Researcher: The binder covers part of a helix and nearby strands on a Streptomyces LysR family substrate-binding domain, reaching across to a second, more polar helix.

The target is: MDVAYVRRPVQEDGLELRPLYREPRVAMLPDGHRLAGKQEVSLADLDGETWLHYADPRPGDLPIRTIEEKFECVAAGTAITLVPRSVAEQYSRPDISYVPVTDAEPDQVLLAWAAGRPSPLITAFVDAAQSLG

The starting minibinder is: DLNGPFTVYIFINGYKILLGRTPRFVDGKLYTHFLLAFENKKGKYVFAEILYDKKKKIFFHRKTGEKFKTLEEAIKDVVKRN

Co-folded model of the target and the binder:
């Protein structure tokens, strides 16, 4: 019976969830994009872009399954996406630029475990994680 | 997931430790954040945070700032002190 870090959206059936923290999302753009190099943009500045969607794909969206495929699609200039700021800071490529998006919904990180009788160690871990802000 | 968060049970010096790892900003700087929990010999649960600075390749206890070359050394110090 393990505990895991998860990000919304998450299938909640059978799980206990405890929020931990939020972080901003940033736009992930090809390096030559017209907005590359801006200090920040709004979602409206991104109107008309082709988006990567894998939770709710739209006609013409690419079916992306891995983070590596996401990077390759954006680097090729075929789509853009939003990623958590921590992803942007962990993964640097010369063919990709990141720009803060002022009105993007923050990414939310939670702890999740199977509903029922968690071990006392799991309960202690979750309580500690929530108390350390 | 290339550097995604995870949890694991590890065993160090006879203690079963629940370890969580996630990237996390602390005072505006990104670290690899480790949260650990275990039950000590007195039956009390002990918690600690260890941060890893990837650029400097140094682990340190968030509370005290004490530095270690490896995660295992940092965890063993928590175990020894508690």
């Amino acid at each position: 019976m393990d505990v895991a870090y998860v990000r919304r959206p998450v299938q909640e059936d059978g799980l206990e969830l405890r929020p931990l923290y939020r972080e901003p999302r940033v736009a992930m753009l090809p390096d030559g994009h017209r907005l590359a190099g801006k200090q920040e943009v709004s979602l409206a500045d991104l109107d008309g872009e082709t988006w990567l969607h894998y939770a709710d794909p739209r006609p013409g969206d690419l079916p992306i399954r891995t983070i590596e495929e996401k990077f390759e699609c954006v680097a090729a200039g075929t789509a853009i996406t939003l990623v958590p700021r921590s992803v942007a800071e962990q993964y640097s490529r010369p063919d990709i630029s990141y720009v803060p998006v002022t009105d993007a919904e923050p990414d939310q990180v939670l702890l999740a475990w199977a509903a029922g009788r968690p071990s006392p160690l799991i309960t202690a871990f979750v309580d500690a994680a929530q108390s350390l802000g | 997931d290339l550097n995604g968060p995870f949890t694991v049970y590890i065993f160090i010096n006879g203690y079963k430790i629940l370890l969580g790892r996630t990237p996390r900003f602390v005072d505006g700087k990104l670290y690899t954040h480790f949260l650990l929990a275990f039950e000590n010999k007195k039956g009390k649960y002990v918690f600690a945070e260890i941060l890893y600075d990837k650029k400097k390749k140094i682990f340190f206890h968030r509370k005290t700032g004490e530095k270690f070359k490896t995660l295992e050394e940092a965890i063993k110090d928590v175990v020894k002190r508690n």

Modeller: Every structure and effect here is computed, with outcomes resting on how a prediction rates the interface, not on measurement. Each mutant alters the binder and is compared with the reference, the best design so far.

Researcher: What about tyrosine in place of Phe25, with glutamate in place of Leu30?

Modeller: Predicted binding is greatly reduced, and no reliable pose emerges. Both original side chains rest against the target's Ser86 and Glu89. A new carboxylate could repel Glu89, though either substitution might be responsible.

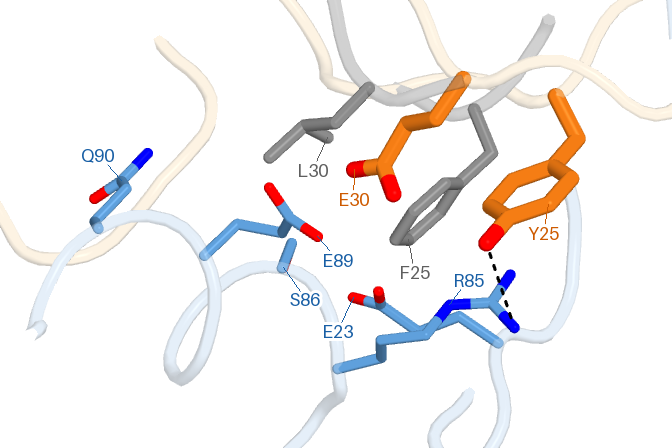
Tyrosine in place of Phe25 and glutamate in place of Leu30, with old side chains gray, new ones orange and target residues, including Arg85, Ser86 and Glu89, blue. These views use one predicted model apiece and draw its polar contacts as dashes; a bond that most other predictions lack is treated as absent in the text.

Researcher: Isoleucine in place of Thr22, with methionine in place of Glu49?

Modeller: This mutant is less likely to bind, by the model. Ile22 lies against the target's Tyr5 and Tyr21, but the hydrogen bonds to Tyr21 from threonine and the binder's Pro23 backbone disappear. Met49 keeps glutamate's contact with target Leu132. The pairing leaves the cause open.

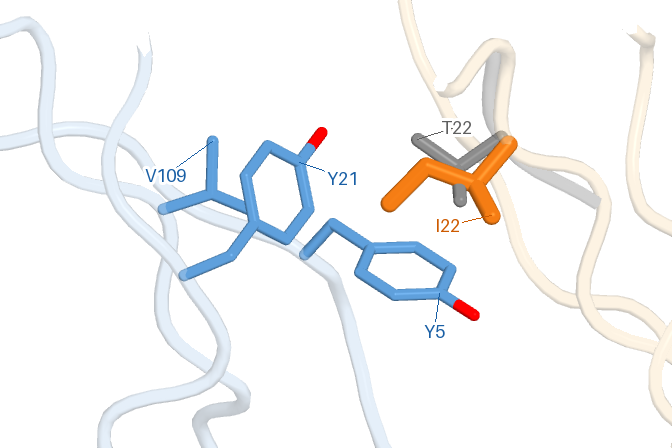
Isoleucine in place of Thr22, near target Tyr5 and Tyr21.

Researcher: Tyrosine in place of Phe6, in the first strand?

Modeller: Predicted binding is essentially unchanged. Either ring only grazes target Tyr5, so the hydroxyl probably has little to offer.

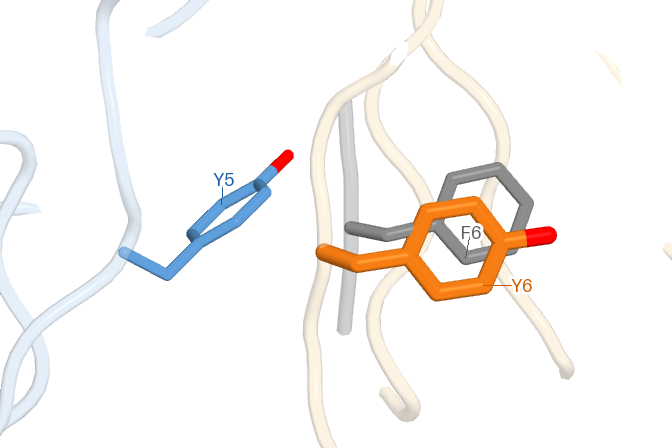
Tyrosine in place of Phe6, near target Tyr5.

Researcher: Tryptophan in place of Thr7, plus leucine in place of Arg24?

Modeller: Binding becomes far less likely, by the model, with no dependable pose. Thr7 hydrogen-bonds to the backbone of target Val3 and nestles against Tyr5, while Arg24 lies along target Tyr21. Tryptophan may be too bulky for threonine's niche, but Arg24's replacement could also contribute.

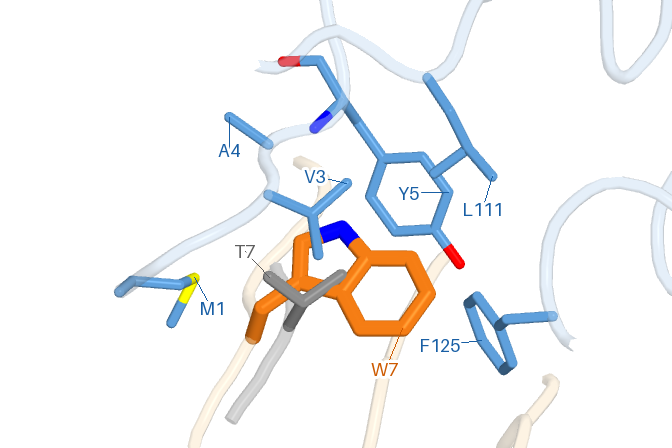
Tryptophan in place of Thr7, among target Val3, Tyr5 and Phe125.

Researcher: Alanine in place of Pro5, with lysine in place of Phe38?

Modeller: Predicted binding falls sharply, and the binder's placement is uncertain. Pro5 sits on target Tyr5, whereas Phe38 only brushes target Leu121. Losing proline's rigid ring could loosen that contact, or lysine could disturb the binder's fold.

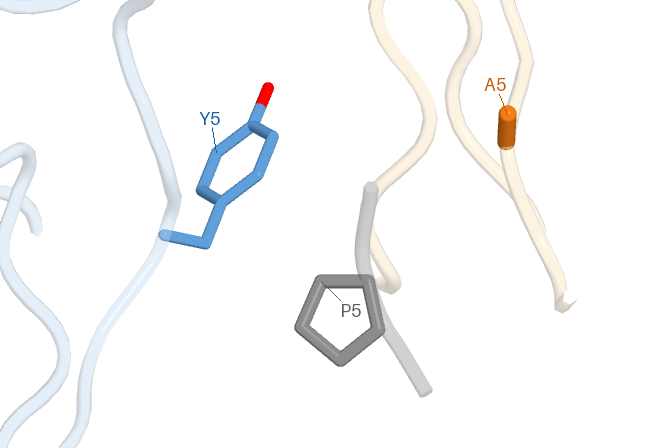
Alanine in place of Pro5, laid onto the earlier pose beside target Tyr5.

Researcher: Aspartate in place of Asn3, in the opening loop?

Modeller: The model finds binding about as likely as before. A backbone hydrogen bond to target Tyr91 gives way to a faint touch on Gln90, suggesting that bond is dispensable.

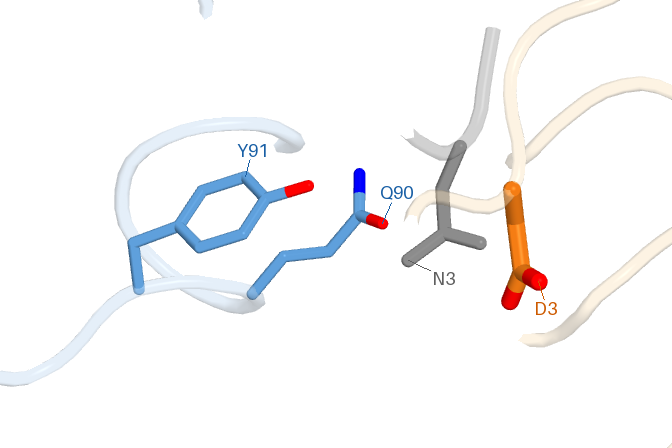
Aspartate in place of Asn3, near target Gln90 and Tyr91.

Researcher: Lysine in place of Gly4, and valine in place of Ala37?

Modeller: Predicted binding improves, making this the reference. In the third strand, alanine reaches only target Phe125, while valine also meets Leu121 and Ala124. The binder's Lys16 now touches Leu121 too. Fuller coverage of this hydrophobic helix is a plausible reason, since Lys4 makes no lasting contact, but neither substitution is tested alone.

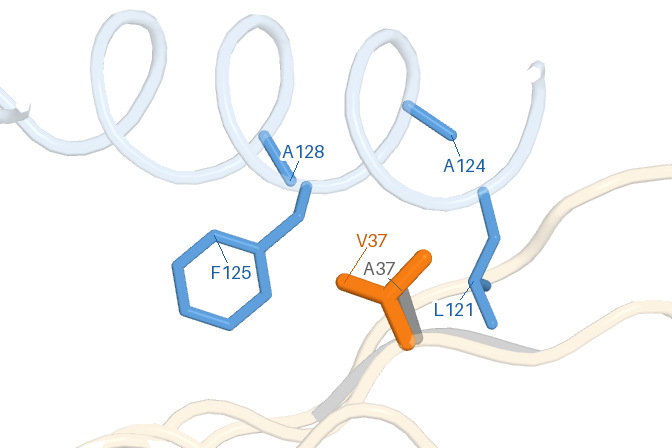
Valine in place of Ala37, against target Leu121, Ala124 and Phe125.

Researcher: On that background, isoleucine in place of Thr22 by itself?

Modeller: It is more likely to bind, by the model, and is carried forward. Isoleucine stays against target Tyr5, and more nonpolar surface on that ring may outweigh the lost hydrogen bonds to target Tyr21. This casts suspicion on Met49 in the earlier pair, although the background differs.

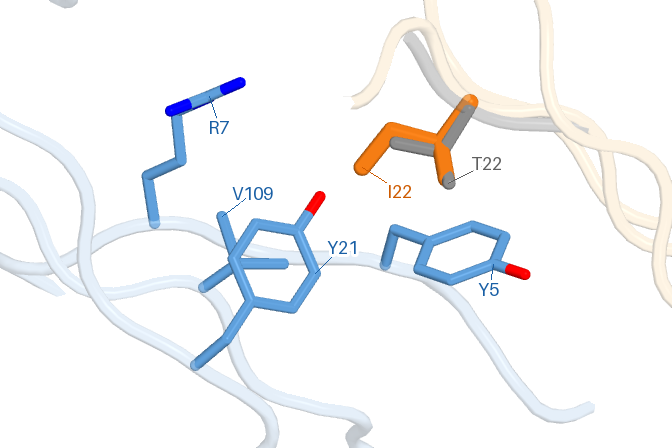
Isoleucine in place of Thr22, among target Tyr5, Tyr21 and Val109.

Researcher: Serine in place of Asp1, with isoleucine in place of Tyr9?

Modeller: Predicted binding holds level. Serine removes a negative charge near target Glu68, while isoleucine largely gives up tyrosine's contact with target Leu121. These effects may cancel, or both may be minor.

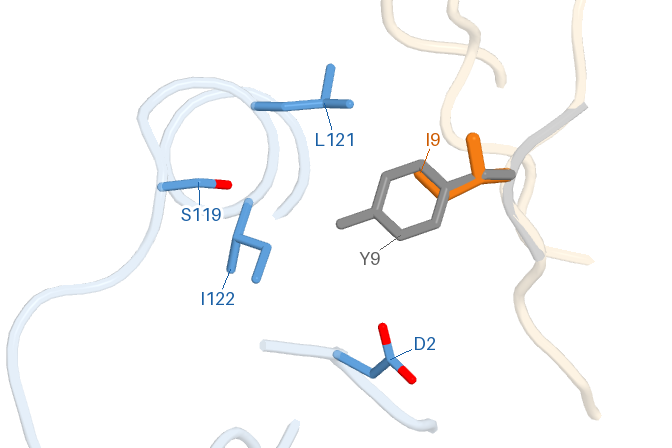
Isoleucine in place of Tyr9, near target Asp2 and Leu121.

Researcher: Aspartate in place of Asn3, on the current reference?

Modeller: The prediction hardly moves. Here asparagine hydrogen-bonds to target Gln90, which aspartate only skims, so this loop's bonding appears to count for little.

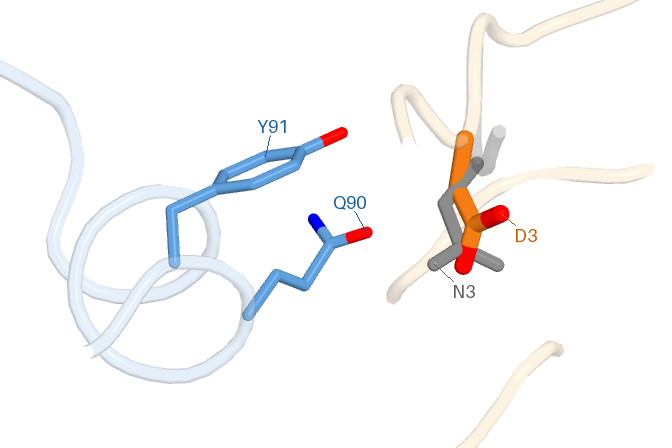
Aspartate in place of Asn3, beside target Gln90 and Tyr91.

Researcher: Aspartate in place of Gly28, in the loop before the third strand?

Modeller: Binding is no more likely, by the model, and no less. A marginal contact with target Arg85 becomes a salt bridge, but such charge pairs often gain little because both partners must shed water.

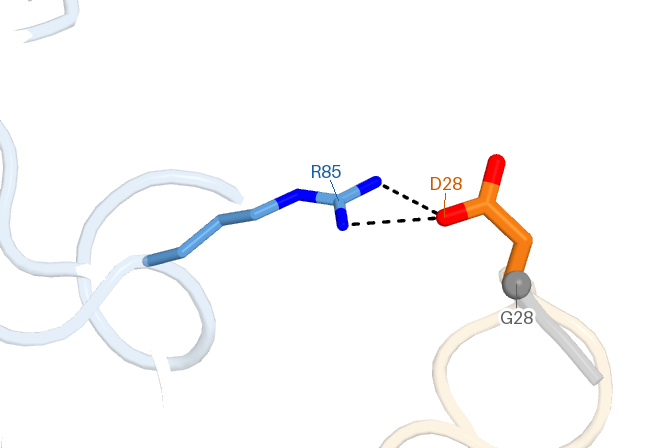
Aspartate in place of Gly28, beside target Arg85.

Researcher: Glycine in place of Val8, in the first strand?

Modeller: Predicted binding is improved, and this becomes the reference. Neither residue has a stable contact with the target. The binder's Leu18 gains contact with target Val3, perhaps through a small shift of the strands, but the contacts do not really explain the result.

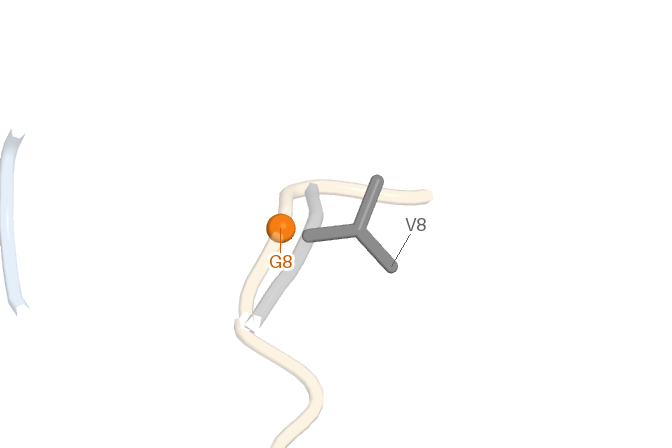
Glycine in place of Val8, with no target residue close enough to draw.

Researcher: Isoleucine in place of Tyr9, this time alone?

Modeller: Predicted binding stays about the same. The hydrogen bond to target Asp2 goes and contact with Leu121 fades, so neither seems essential. The binder's Lys4 gains a salt bridge with target Glu68, which might compensate.

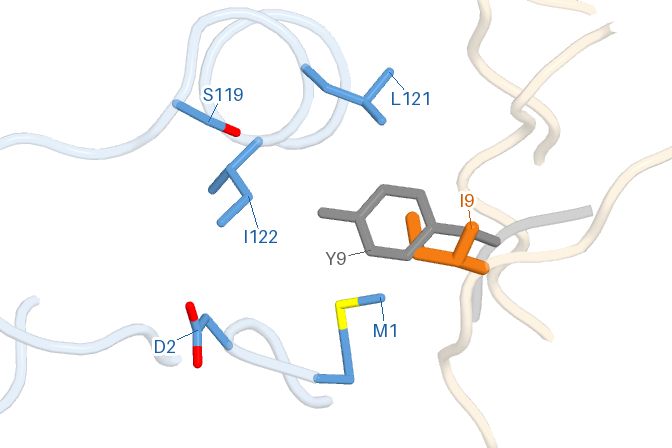
Isoleucine in place of Tyr9, near target Met1, Asp2 and Leu121.

Researcher: Tryptophan in place of Phe25, with histidine in place of Phe47?

Modeller: By the model, the likelihood of binding is similar. Tryptophan keeps the contacts with target Arg85, Ser86 and Glu89 and adds a hydrogen bond to Glu23. Histidine keeps target Ala128 but loses Leu132. A gain could be masking a loss.

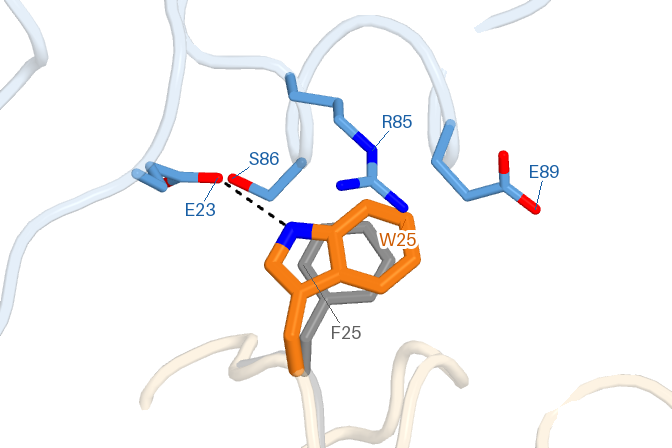
Tryptophan in place of Phe25, by target Glu23, Arg85, Ser86 and Glu89.

Researcher: Alanine in place of Tyr9, with valine in place of Phe47?

Modeller: This mutant is much less likely to bind, by the model. Ala9 loses target Asp2 and Leu121, and Val47 loses target Leu132. The binder's Leu35 and Val37 also shed contacts with that helix. Both positions tolerate other replacements, so these smaller side chains may leave too much uncovered, singly or together.

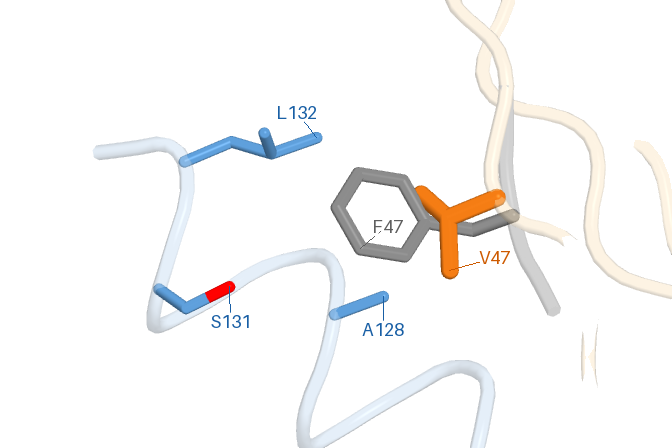
Valine in place of Phe47, near target Ala128 and Leu132.

Researcher: Tyrosine in place of Phe6, with phenylalanine in place of Tyr9?

Modeller: No real change in binding is predicted. Tyr6 remains peripheral, and Phe9 stays against target Leu121 without the hydrogen bond to Asp2, again suggesting that the hydroxyl of Tyr9 is optional.

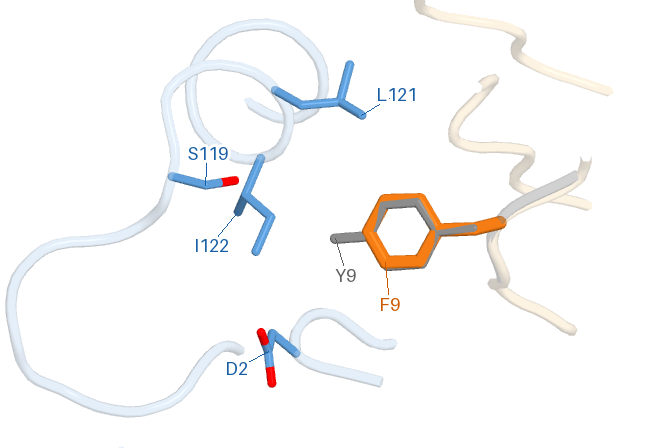
Phenylalanine in place of Tyr9, near target Asp2 and Leu121.

Researcher: Isoleucine in place of Arg24, in the second strand?

Modeller: Predicted binding is reduced. Isoleucine keeps the contact with target Tyr21 and adds Leu132, but the binder's Phe47 and Glu49 lose Leu132, and its Lys16 leaves target Leu121. A short, branched side chain may seat the sheet less well than long, flexible arginine.

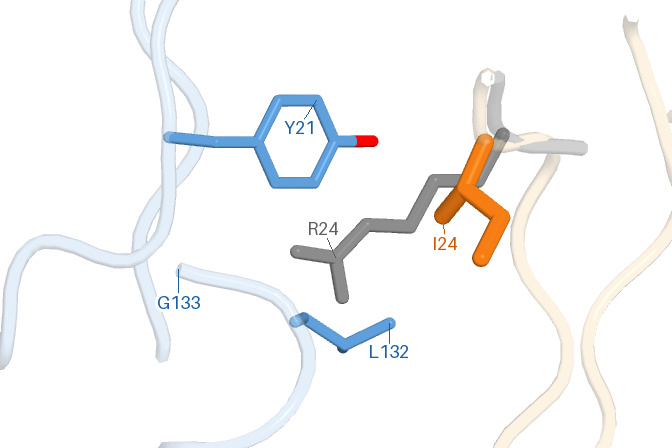
Isoleucine in place of Arg24, near target Tyr21 and Leu132.

Researcher: Tyrosine in place of Phe6, alone on this reference?

Modeller: Predicted binding is effectively unaltered. Both rings are at the fringe of target Tyr5, apparently too remote for the hydroxyl to matter.

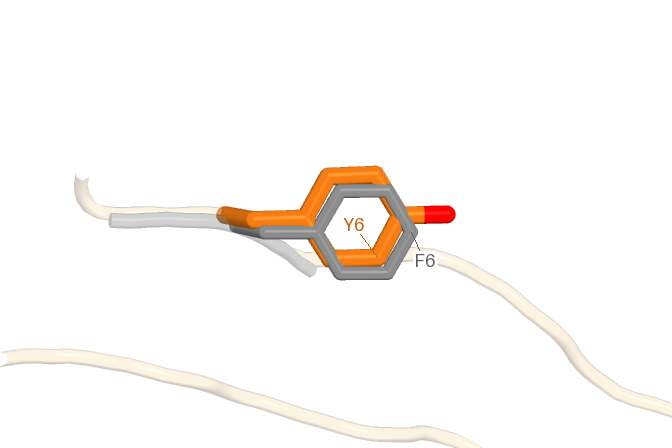
Tyrosine in place of Phe6, with no target residue close enough to draw.

Researcher: Threonine in place of Leu18, with isoleucine in place of Arg21?

Modeller: There is a large drop in predicted binding. Leu18 spans target Val3, Leu121, Ile122 and Phe125, whereas the smaller, polar threonine loses Val3 and Ile122. Binder position 21 only brushes target Tyr5 either way, so the unfilled hydrophobic patch is the likelier cause, though it is not isolated.

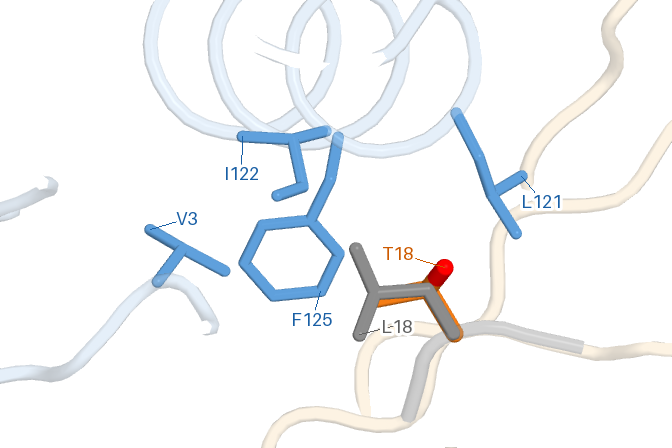
Threonine in place of Leu18, among target Val3, Leu121, Ile122 and Phe125.

Researcher: Which design comes out best overall?

Modeller: The one with lysine in place of Gly4, glycine in place of Val8, isoleucine in place of Thr22 and valine in place of Ala37. Its predicted binding is greatly improved over the start, with a confidently modelled interface.

Its sequence is: DLNKPFTGYIFINGYKILLGRIPRFVDGKLYTHFLLVFENKKGKYVFAEILYDKKKKIFFHRKTGEKFKTLEEAIKDVVKRN

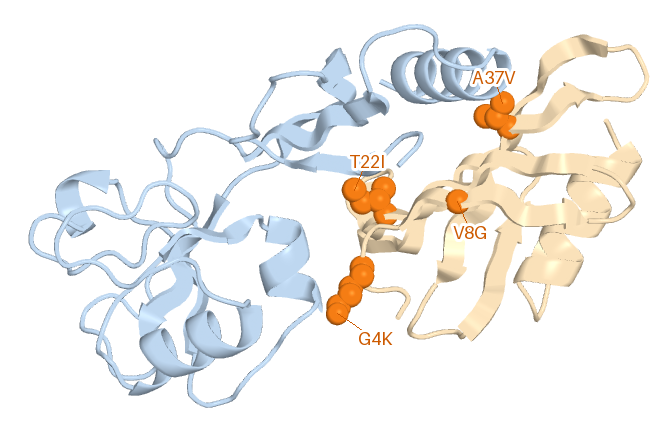
The final complex, with the target pale blue, the binder pale orange and side chains differing from the start as orange spheres.

Researcher: What does this target want from a binder?

Modeller: The predictions favor hydrophobic coverage of the target helix running from Pro120 to Leu132, supplied by the binder's Leu18, Leu35, Val37, Tyr45 and Phe47, though Leu35 and Tyr45 are never varied. Beside target Val3 and Tyr5, they favor the binder's Pro5, a small hydrogen-bonding Thr7 and a nonpolar Ile22, with the long Arg24 against target Tyr21. Target Ser86 and Glu89 are covered by an aromatic ring at binder position 25 and leucine at 30. Glycine at binder position 8 is favored for unclear reasons.

The predictions discourage isoleucine at binder position 24. With less certainty, because these substitutions come in pairs, they also discourage a small polar residue at 18, bulk at 7, negative charge at 30, alanine at 5 with lysine at 38, and shrinking 9 and 47 together. Extra polar contacts at the edges bring no clear predicted gain.